The target is a YchJ family protein from uncultured Ilyobacter sp.

Target sequence: MTVCPCKSGKKYEECCKKYIKGTLLPPTAELLMRSRYTAYTIGDIDYILETHDPETVSDISRDTVLAWSESSKWQGLEIVNIKSGKVRDKKGIVEFKVYYTVEEKNQVHHERSQFIKTKGRWYYHGWAK

Starting nanobody, numbered sequentially along the chain: QVQLVETGGGLVQTGGSLRLSCKASGRTDSIFLMGWFRQAPGKERDFVAKIKAVSGGTTYADSVKGRFTISRDNASNMVYLLMNNLKPEDTAVYYCAAYSLDPDIRQFGGPKKYWGQGTQVTVSS

The predicted pose of the binder on its target:
Amino acid sequence: MTVCPCKSGKKYEECCKKYIKGTLLPPTAELLMRSRYTAYTIGDIDYILETHDPETVSDISRDTVLAWSESSKWQGLEIVNIKSGKVRDKKGIVEFKVYYTVEEKNQVHHERSQFIKTKGRWYYHGWAK
Amino acid sequence: QVQLVETGGGLVQTGGSLRLSCKASGRTDSIFLMGWFRQAPGKERDFVAKIKAVSGGTTYADSVKGRFTISRDNASNMVYLLMNNLKPEDTAVYYCAAYSLDPDIRQFGGPKKYWGQGTQVTVSS
Repeated sequence: MTVCPCKSGKKYEECCKKYIKGTLLPPTAELLMRSRYTAYTIGDIDYILETHDPETVSDISRDTVLAWSESSKWQGLEIVNIKSGKVRDKKGIVEFKVYYTVEEKNQVHHERSQFIKTKGRWYYHGWAK
Repeated sequence: QVQLVETGGGLVQTGGSLRLSCKASGRTDSIFLMGWFRQAPGKERDFVAKIKAVSGGTTYADSVKGRFTISRDNASNMVYLLMNNLKPEDTAVYYCAAYSLDPDIRQFGGPKKYWGQGTQVTVSS
């Protein structure tokens, strides 16, 4: 069994797979973030779009998400900080860095991201200032 | 911050050839992928071909493989689509697209995409 791409230290089968396959919903903002990163690494574009907040999803498109997923050699995820976003919260902020290479150039995507819980489901809302 | 301008469309008979051109201008240094899409009346905009900005790796839709060739001139920021053995079903507005790692990305949703205005290709029998 392969180690989960999200760098949790768990096997994929015991970490992000259940969220990506829809067997369980991520119970926290952090777990949603880890599962979305993993979805990028395996090219599961549907999961990325489905977990994006409907209020902000018009800011992205399937083909741009696909272009990024396919063009990147994904190298890792680092969770830098978490504010709220636990099981009983309705909002949370996750600060993270994603390491990847595009066309042999090393990239770091550093973001503080707002997550929201609507009708029992966590969604990625957008970046936070 | 990126403008794309397509040229080279027109009317051609079945079996004919056309070469489309797309010039990129503005902040082109962060473009990592360019491509062509097409949209026939009443249909969605469909992928045709794409080319990686540095390595030059190409990808084609199955419907155009062996007939269409995408290429790039890095010095001029030009991307070309050579279309051979054209068929009536190739009739569409063809759009150039560019994907950029713009630092103004607001979302963990990836690169910014730019479109050209489109150029009409009509293939008559």

All structures and binding outcomes described here come from computation, and none has been measured in an experiment.

## Variant 1: V54K and P111V

Combining V54K in the binder's CDR2 with P111V in CDR3 is predicted to stabilize the complex. V111 keeps the proline's contact with target W68 and also reaches T64, plausibly covering that helix better. K54 preserves a backbone hydrogen bond to target E103, although its charge lies near target K105. Elsewhere, binder Q107 gains a hydrogen bond to target H52. The edits cannot be credited separately, and both enter the running best.

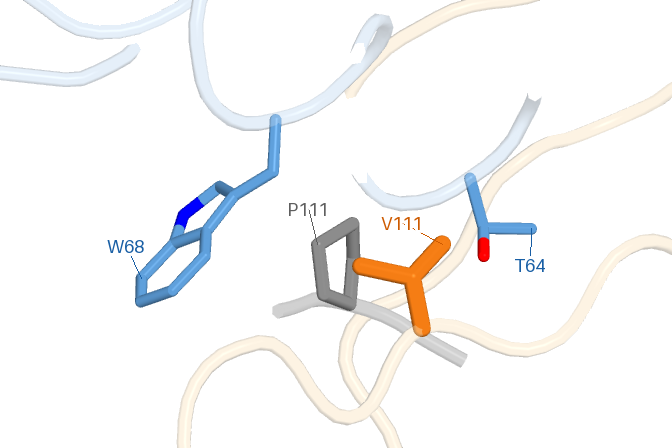
P111V beside target T64 and W68, with the old side chain gray, the new one orange and target residues blue. Throughout, dashed lines are the polar contacts of just the one model drawn; the text follows the consensus of the predictions, so the two can differ.

## Variant 2: K54S and F108M

With K54S and F108M, the nanobody is predicted to bind more weakly. In CDR3, F108 occupies a largely aromatic pocket that includes target Y40, W68 and F96. Methionine retains these neighbors but loses target W74, V98 and H109, suggesting that a flexible chain fills the space less well than a ring. S54 keeps the backbone bond to target E103, though it may still share the cost.

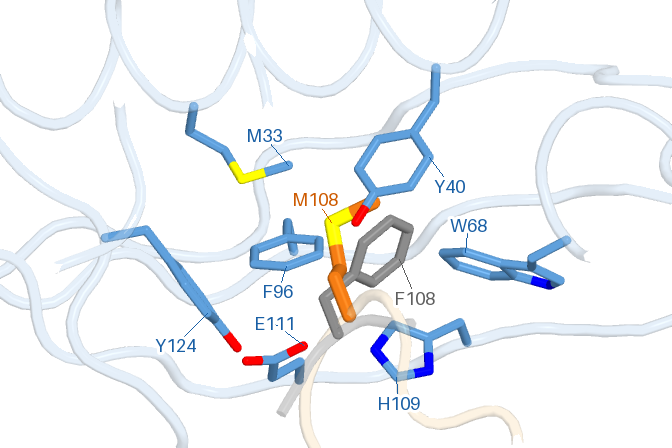
F108M among target M33, Y40, W68, F96, H109, E111 and Y124.

## Variant 3: F32W and I105F

The calculation strongly disfavors F32W in CDR1 together with I105F in CDR3. Tryptophan meets the same target residues as phenylalanine: A67, W68, S71 and V102. I105 only grazes target D59 and W127, and F105 finds no lasting partner. Binder R106 also loses its backbone bond to target W127. The larger side chains may displace the loops, but the contacts do not readily explain so large a loss.

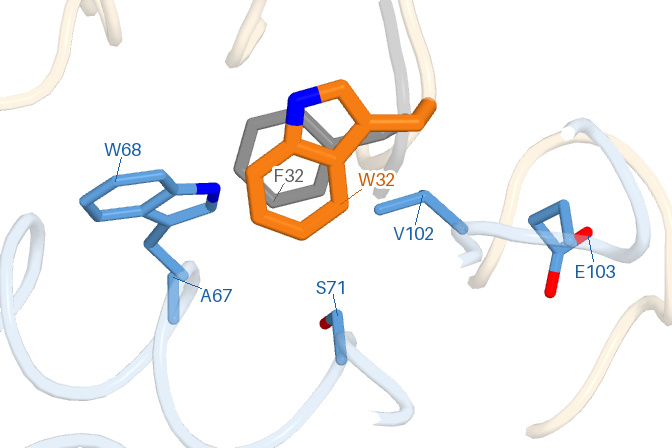
F32W with target A67, W68, S71, V102 and E103.

## Variant 4: A53R and Y99N

A53R in CDR2 and Y99N in CDR3 make a far poorer predicted binder. In the running best, A53 sits at the fringe of target E103, while Y99 lies against target D63 and A67 and hydrogen-bonds to D63. The variant cannot be placed reliably on the target, so its contacts are unknown, and either edit could be responsible.

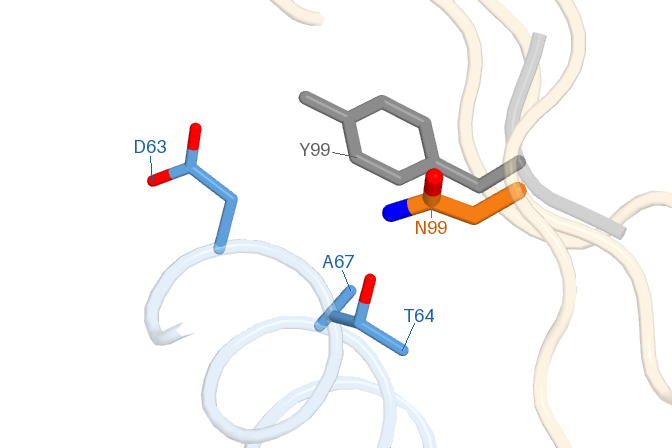
Y99N near target D63, T64 and A67.

## Variant 5: F32L and L33F

Swapping adjacent CDR1 residues through F32L and L33F is predicted to destabilize the complex. L32 still touches target A67, W68 and S71 but no longer reaches V102. F33 settles against target A67, which L33 only brushes. Moving the ring along by one position may sacrifice a useful bridge between the target's helix and strand.

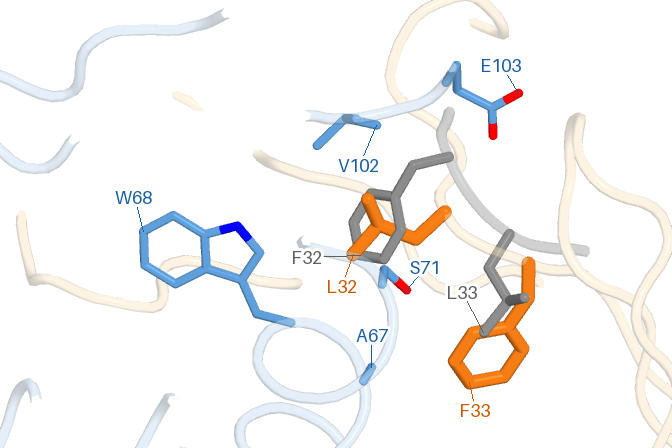
F32L and L33F facing target A67, W68, S71, V102 and E103.

## Variant 6: S55K

S55K leaves predicted binding essentially unchanged. This CDR2 serine has a backbone hydrogen bond with target E103, whereas lysine rests against the neighboring E104. A positive charge might seem suited to this acidic patch, but no salt bridge appears, and the exchange seems roughly even. The running best keeps serine.

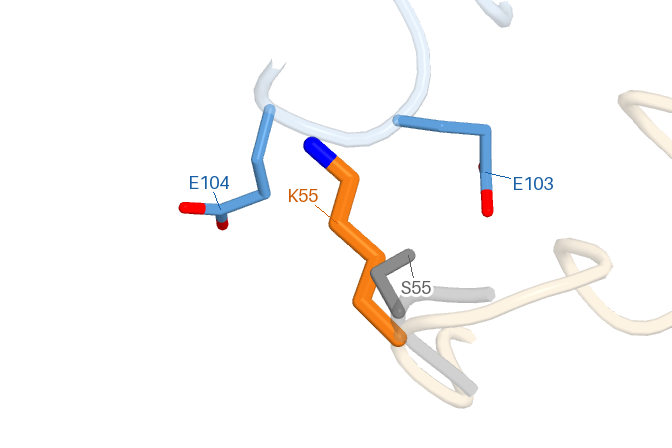
S55K beside target E103 and E104.

## Variant 7: Y99N

On its own, Y99N is predicted to destabilize the complex greatly. Again no dependable binding geometry emerges, so this edit suffices for a large loss without A53R. Asparagine can form hydrogen bonds, but it probably lacks the reach and broad surface that let tyrosine lie across target D63 and A67.

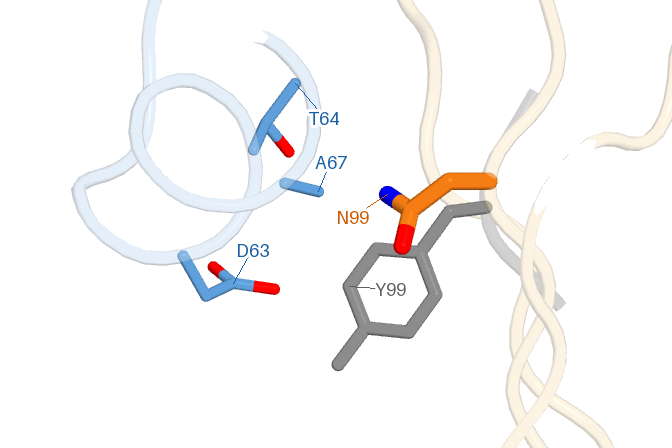
Y99N with target D63, T64 and A67.

## Variant 8: L33V and K113L

The variant carrying L33V in CDR1 and K113L in CDR3 is predicted to bind far more weakly. Beforehand, L33 has only glancing contact with target A67 and S71, and K113 forms a salt bridge with target D63. Afterward, the nanobody's position is too uncertain to interpret. Leucine may be a poor match for this polar part of the helix, although an effect of L33V cannot be excluded.

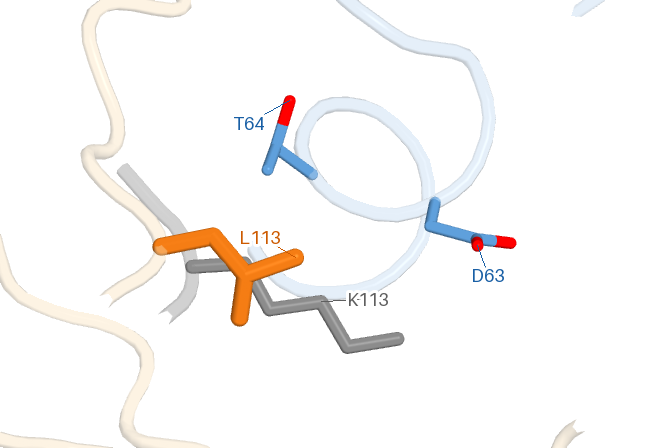
K113L near target D63 and T64.

## Variant 9: S55T and L101T

Pairing S55T with the CDR3 edit L101T gives a poorer predicted binder. T55 keeps the backbone bond to target E103 and adds further contact with it. T101, however, gives up leucine's contact with target W68 and only skims target Y100 and Q107. Binder R106 and Q107 lose hydrogen bonds too. Reduced nonpolar surface at position 101 is a plausible cause, but that edit is not tested alone.

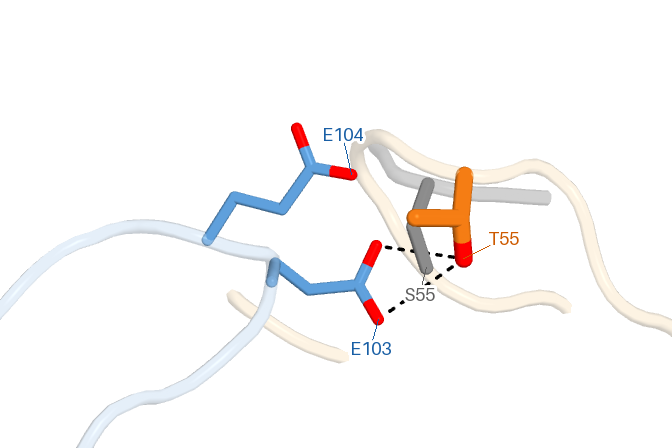
S55T beside target E103 and E104.

## Variant 10: F32N and R106L

F32N and R106L together are heavily disfavored by the calculation, and no trustworthy arrangement of the complex results. The first edit removes the ring that spans target A67, W68, S71 and V102. The second replaces a CDR3 arginine that lies against target W127 and pairs with its backbone. Either could matter, and a small polar residue seems ill suited to the mostly nonpolar patch facing position 32.

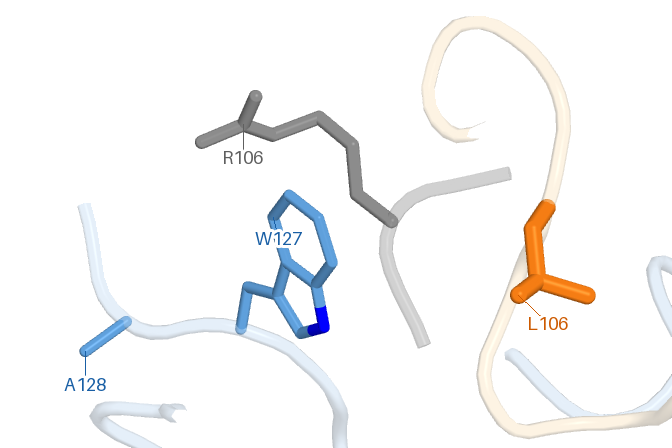
R106L near target W127 and A128, with the variant laid onto the earlier design's pose.

## Variant 11: R106F

The single edit R106F is predicted to weaken binding. Phenylalanine still touches target W127, but the backbone bond disappears, and neighboring binder Q107 loses its hydrogen bonds to target H52, T56 and D59. The ring appears to shift this stretch of CDR3 without supplying a new contact in return.

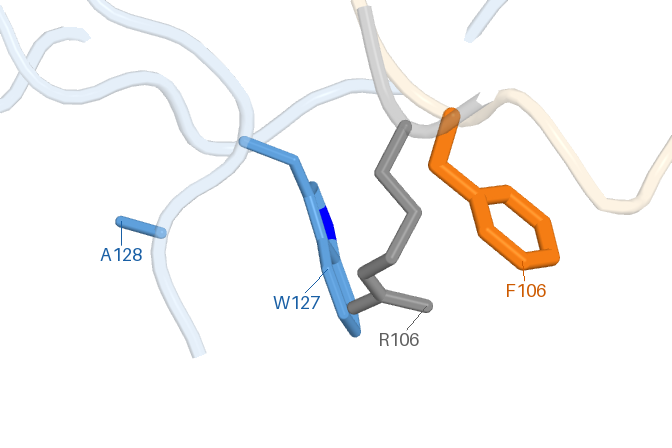
R106F beside target W127 and A128.

## Variant 12: G110P

The calculation favors G110P. Glycine at this CDR3 position has no persistent target contact, whereas proline fits against target W68 and H109. Its ring offers nonpolar surface to these aromatic residues and may also restrain the loop in a useful shape. Binder L101 moves from target W68 to V102 and Q107. Binder R106 loses its backbone bond to target W127, so that bond is evidently dispensable. G110P joins the running best.

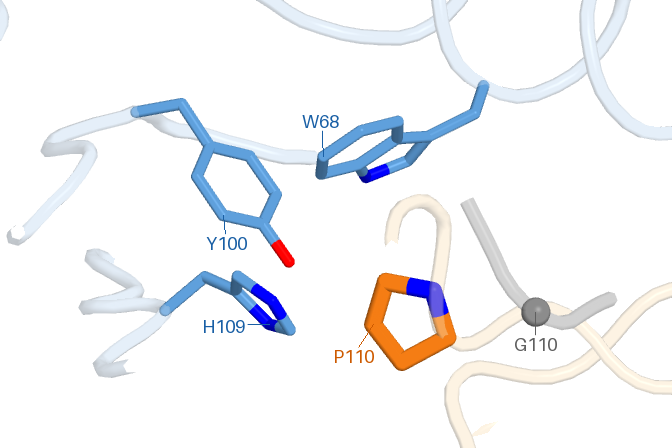
G110P with target W68, Y100 and H109.

## Variant 13: G109D and P110L

With G109D and P110L, the complex is predicted to be about as stable as the running best. G109 scarcely meets target W68, while aspartate contacts target I60, T64 and V65 and hydrogen-bonds to T64. L110 retains proline's partners, target W68 and H109. The added contacts may be offset by partial burial of a charge or by lost rigidity. Neither edit is kept.

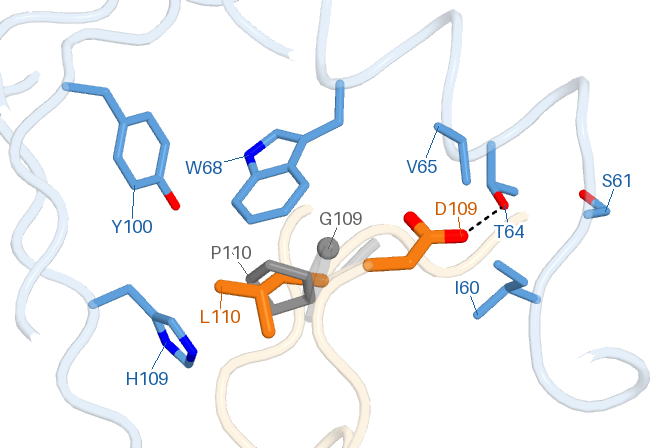
G109D and P110L among target I60, S61, T64, V65, W68, Y100 and H109.

## Variant 14: G109P and K113E

G109P combined with K113E is predicted to bind more tightly. P109 lies against target T64, V65 and W68, extending nonpolar coverage of the helix while binder P110 stays in place. E113 trades the salt bridge with target D63 for hydrogen bonds to target S61 and T64. Binder Y99 loses its hydrogen bond to target D63 but gains contact with T64, and framework F37 now reaches that aspartate. The separate contributions are unknown, and both edits are carried forward.

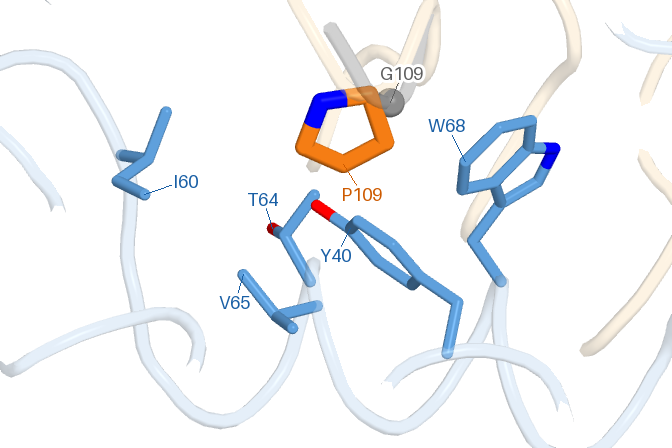
G109P with target Y40, I60, T64, V65 and W68.

## Variant 15: L101P and Q107P

Introducing L101P and Q107P into CDR3 yields a much poorer predicted binder. P101 loses leucine's contacts with target V102 and Q107. Binder position 107 touches the target only lightly before and after, but nearby P109 separates from target T64. Proline restricts the backbone and removes its amide hydrogen, so it may distort the loop at either site.

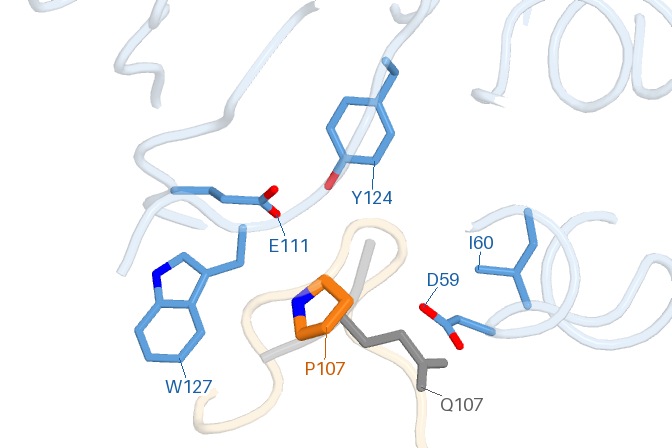
Binder Q107P near target D59, I60, E111, Y124 and W127.

## Variant 16: S55T and R106T

S55T with R106T is disfavored by the calculation. T55 preserves serine's hydrogen bonds to target E103 and fits more closely against it. T106 makes a backbone hydrogen bond to target W127 but loses arginine's packing against that residue. The long arginine side chain may suit this site better, though the paired edits leave the cause unresolved.

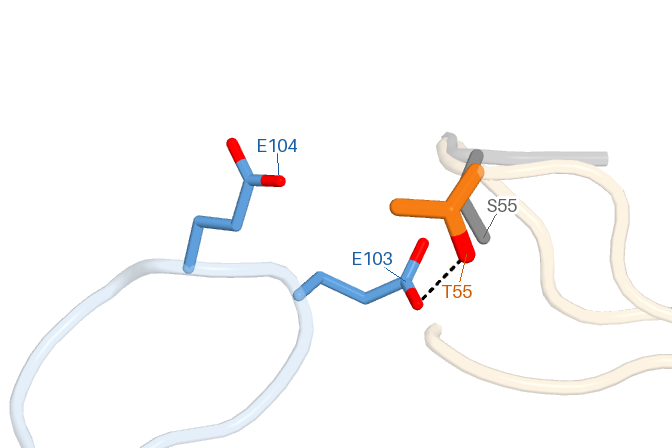
S55T with target E103 and E104.

## What the target wants from a binder

The best design overall is variant 14, which carries V54K, G109P, G110P, P111V and K113E and is predicted to bind far more tightly than the starting nanobody.

Final sequence: QVQLVETGGGLVQTGGSLRLSCKASGRTDSIFLMGWFRQAPGKERDFVAKIKAKSGGTTYADSVKGRFTISRDNASNMVYLLMNNLKPEDTAVYYCAAYSLDPDIRQFPPVKEYWGQGTQVTVSS

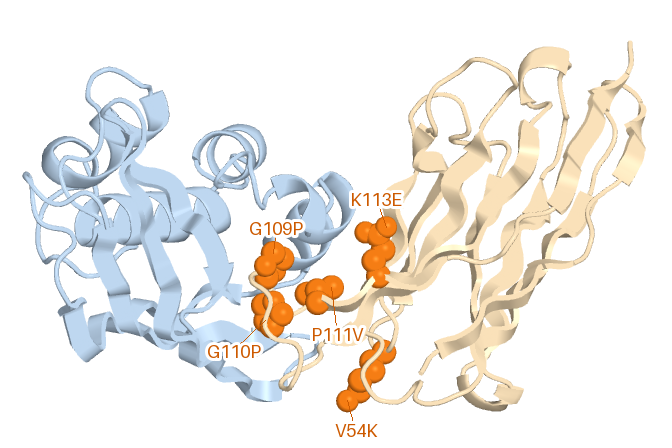
The final complex, with the target pale blue, the binder pale orange and side chains that differ from the start as orange spheres.

The predictions favor a nonpolar CDR3 segment gathered around target W68. Binder F108 fills the pocket lined by target M33, Y40, W68 and F96, while compact P109, P110 and V111 cover the adjoining surface. Further along the interface, they favor tyrosine at binder position 99 against the target helix, phenylalanine at 32 between that helix and target V102, and leucine at 101 against the target strand. Of these last preferences, only the one for Y99 rests on an isolated edit.

Around this core, the favored design is polar. Binder K50 pairs with target E70, positions 54 and 55 hydrogen-bond to target E103, R106 lies against target W127, and E113 bonds to target S61 and T64. Position 55 tolerates lysine, and favored designs carry either charge at 113.

The calculation disfavors asparagine at binder position 99 and phenylalanine at 106, as well as combinations that replace F32, F108 or L101, put leucine at 113 or put proline at 107. Extra contacts alone do not ensure a predicted gain, and proline is favored selectively, at 109 and 110, where it replaces glycine and its ring meets the target.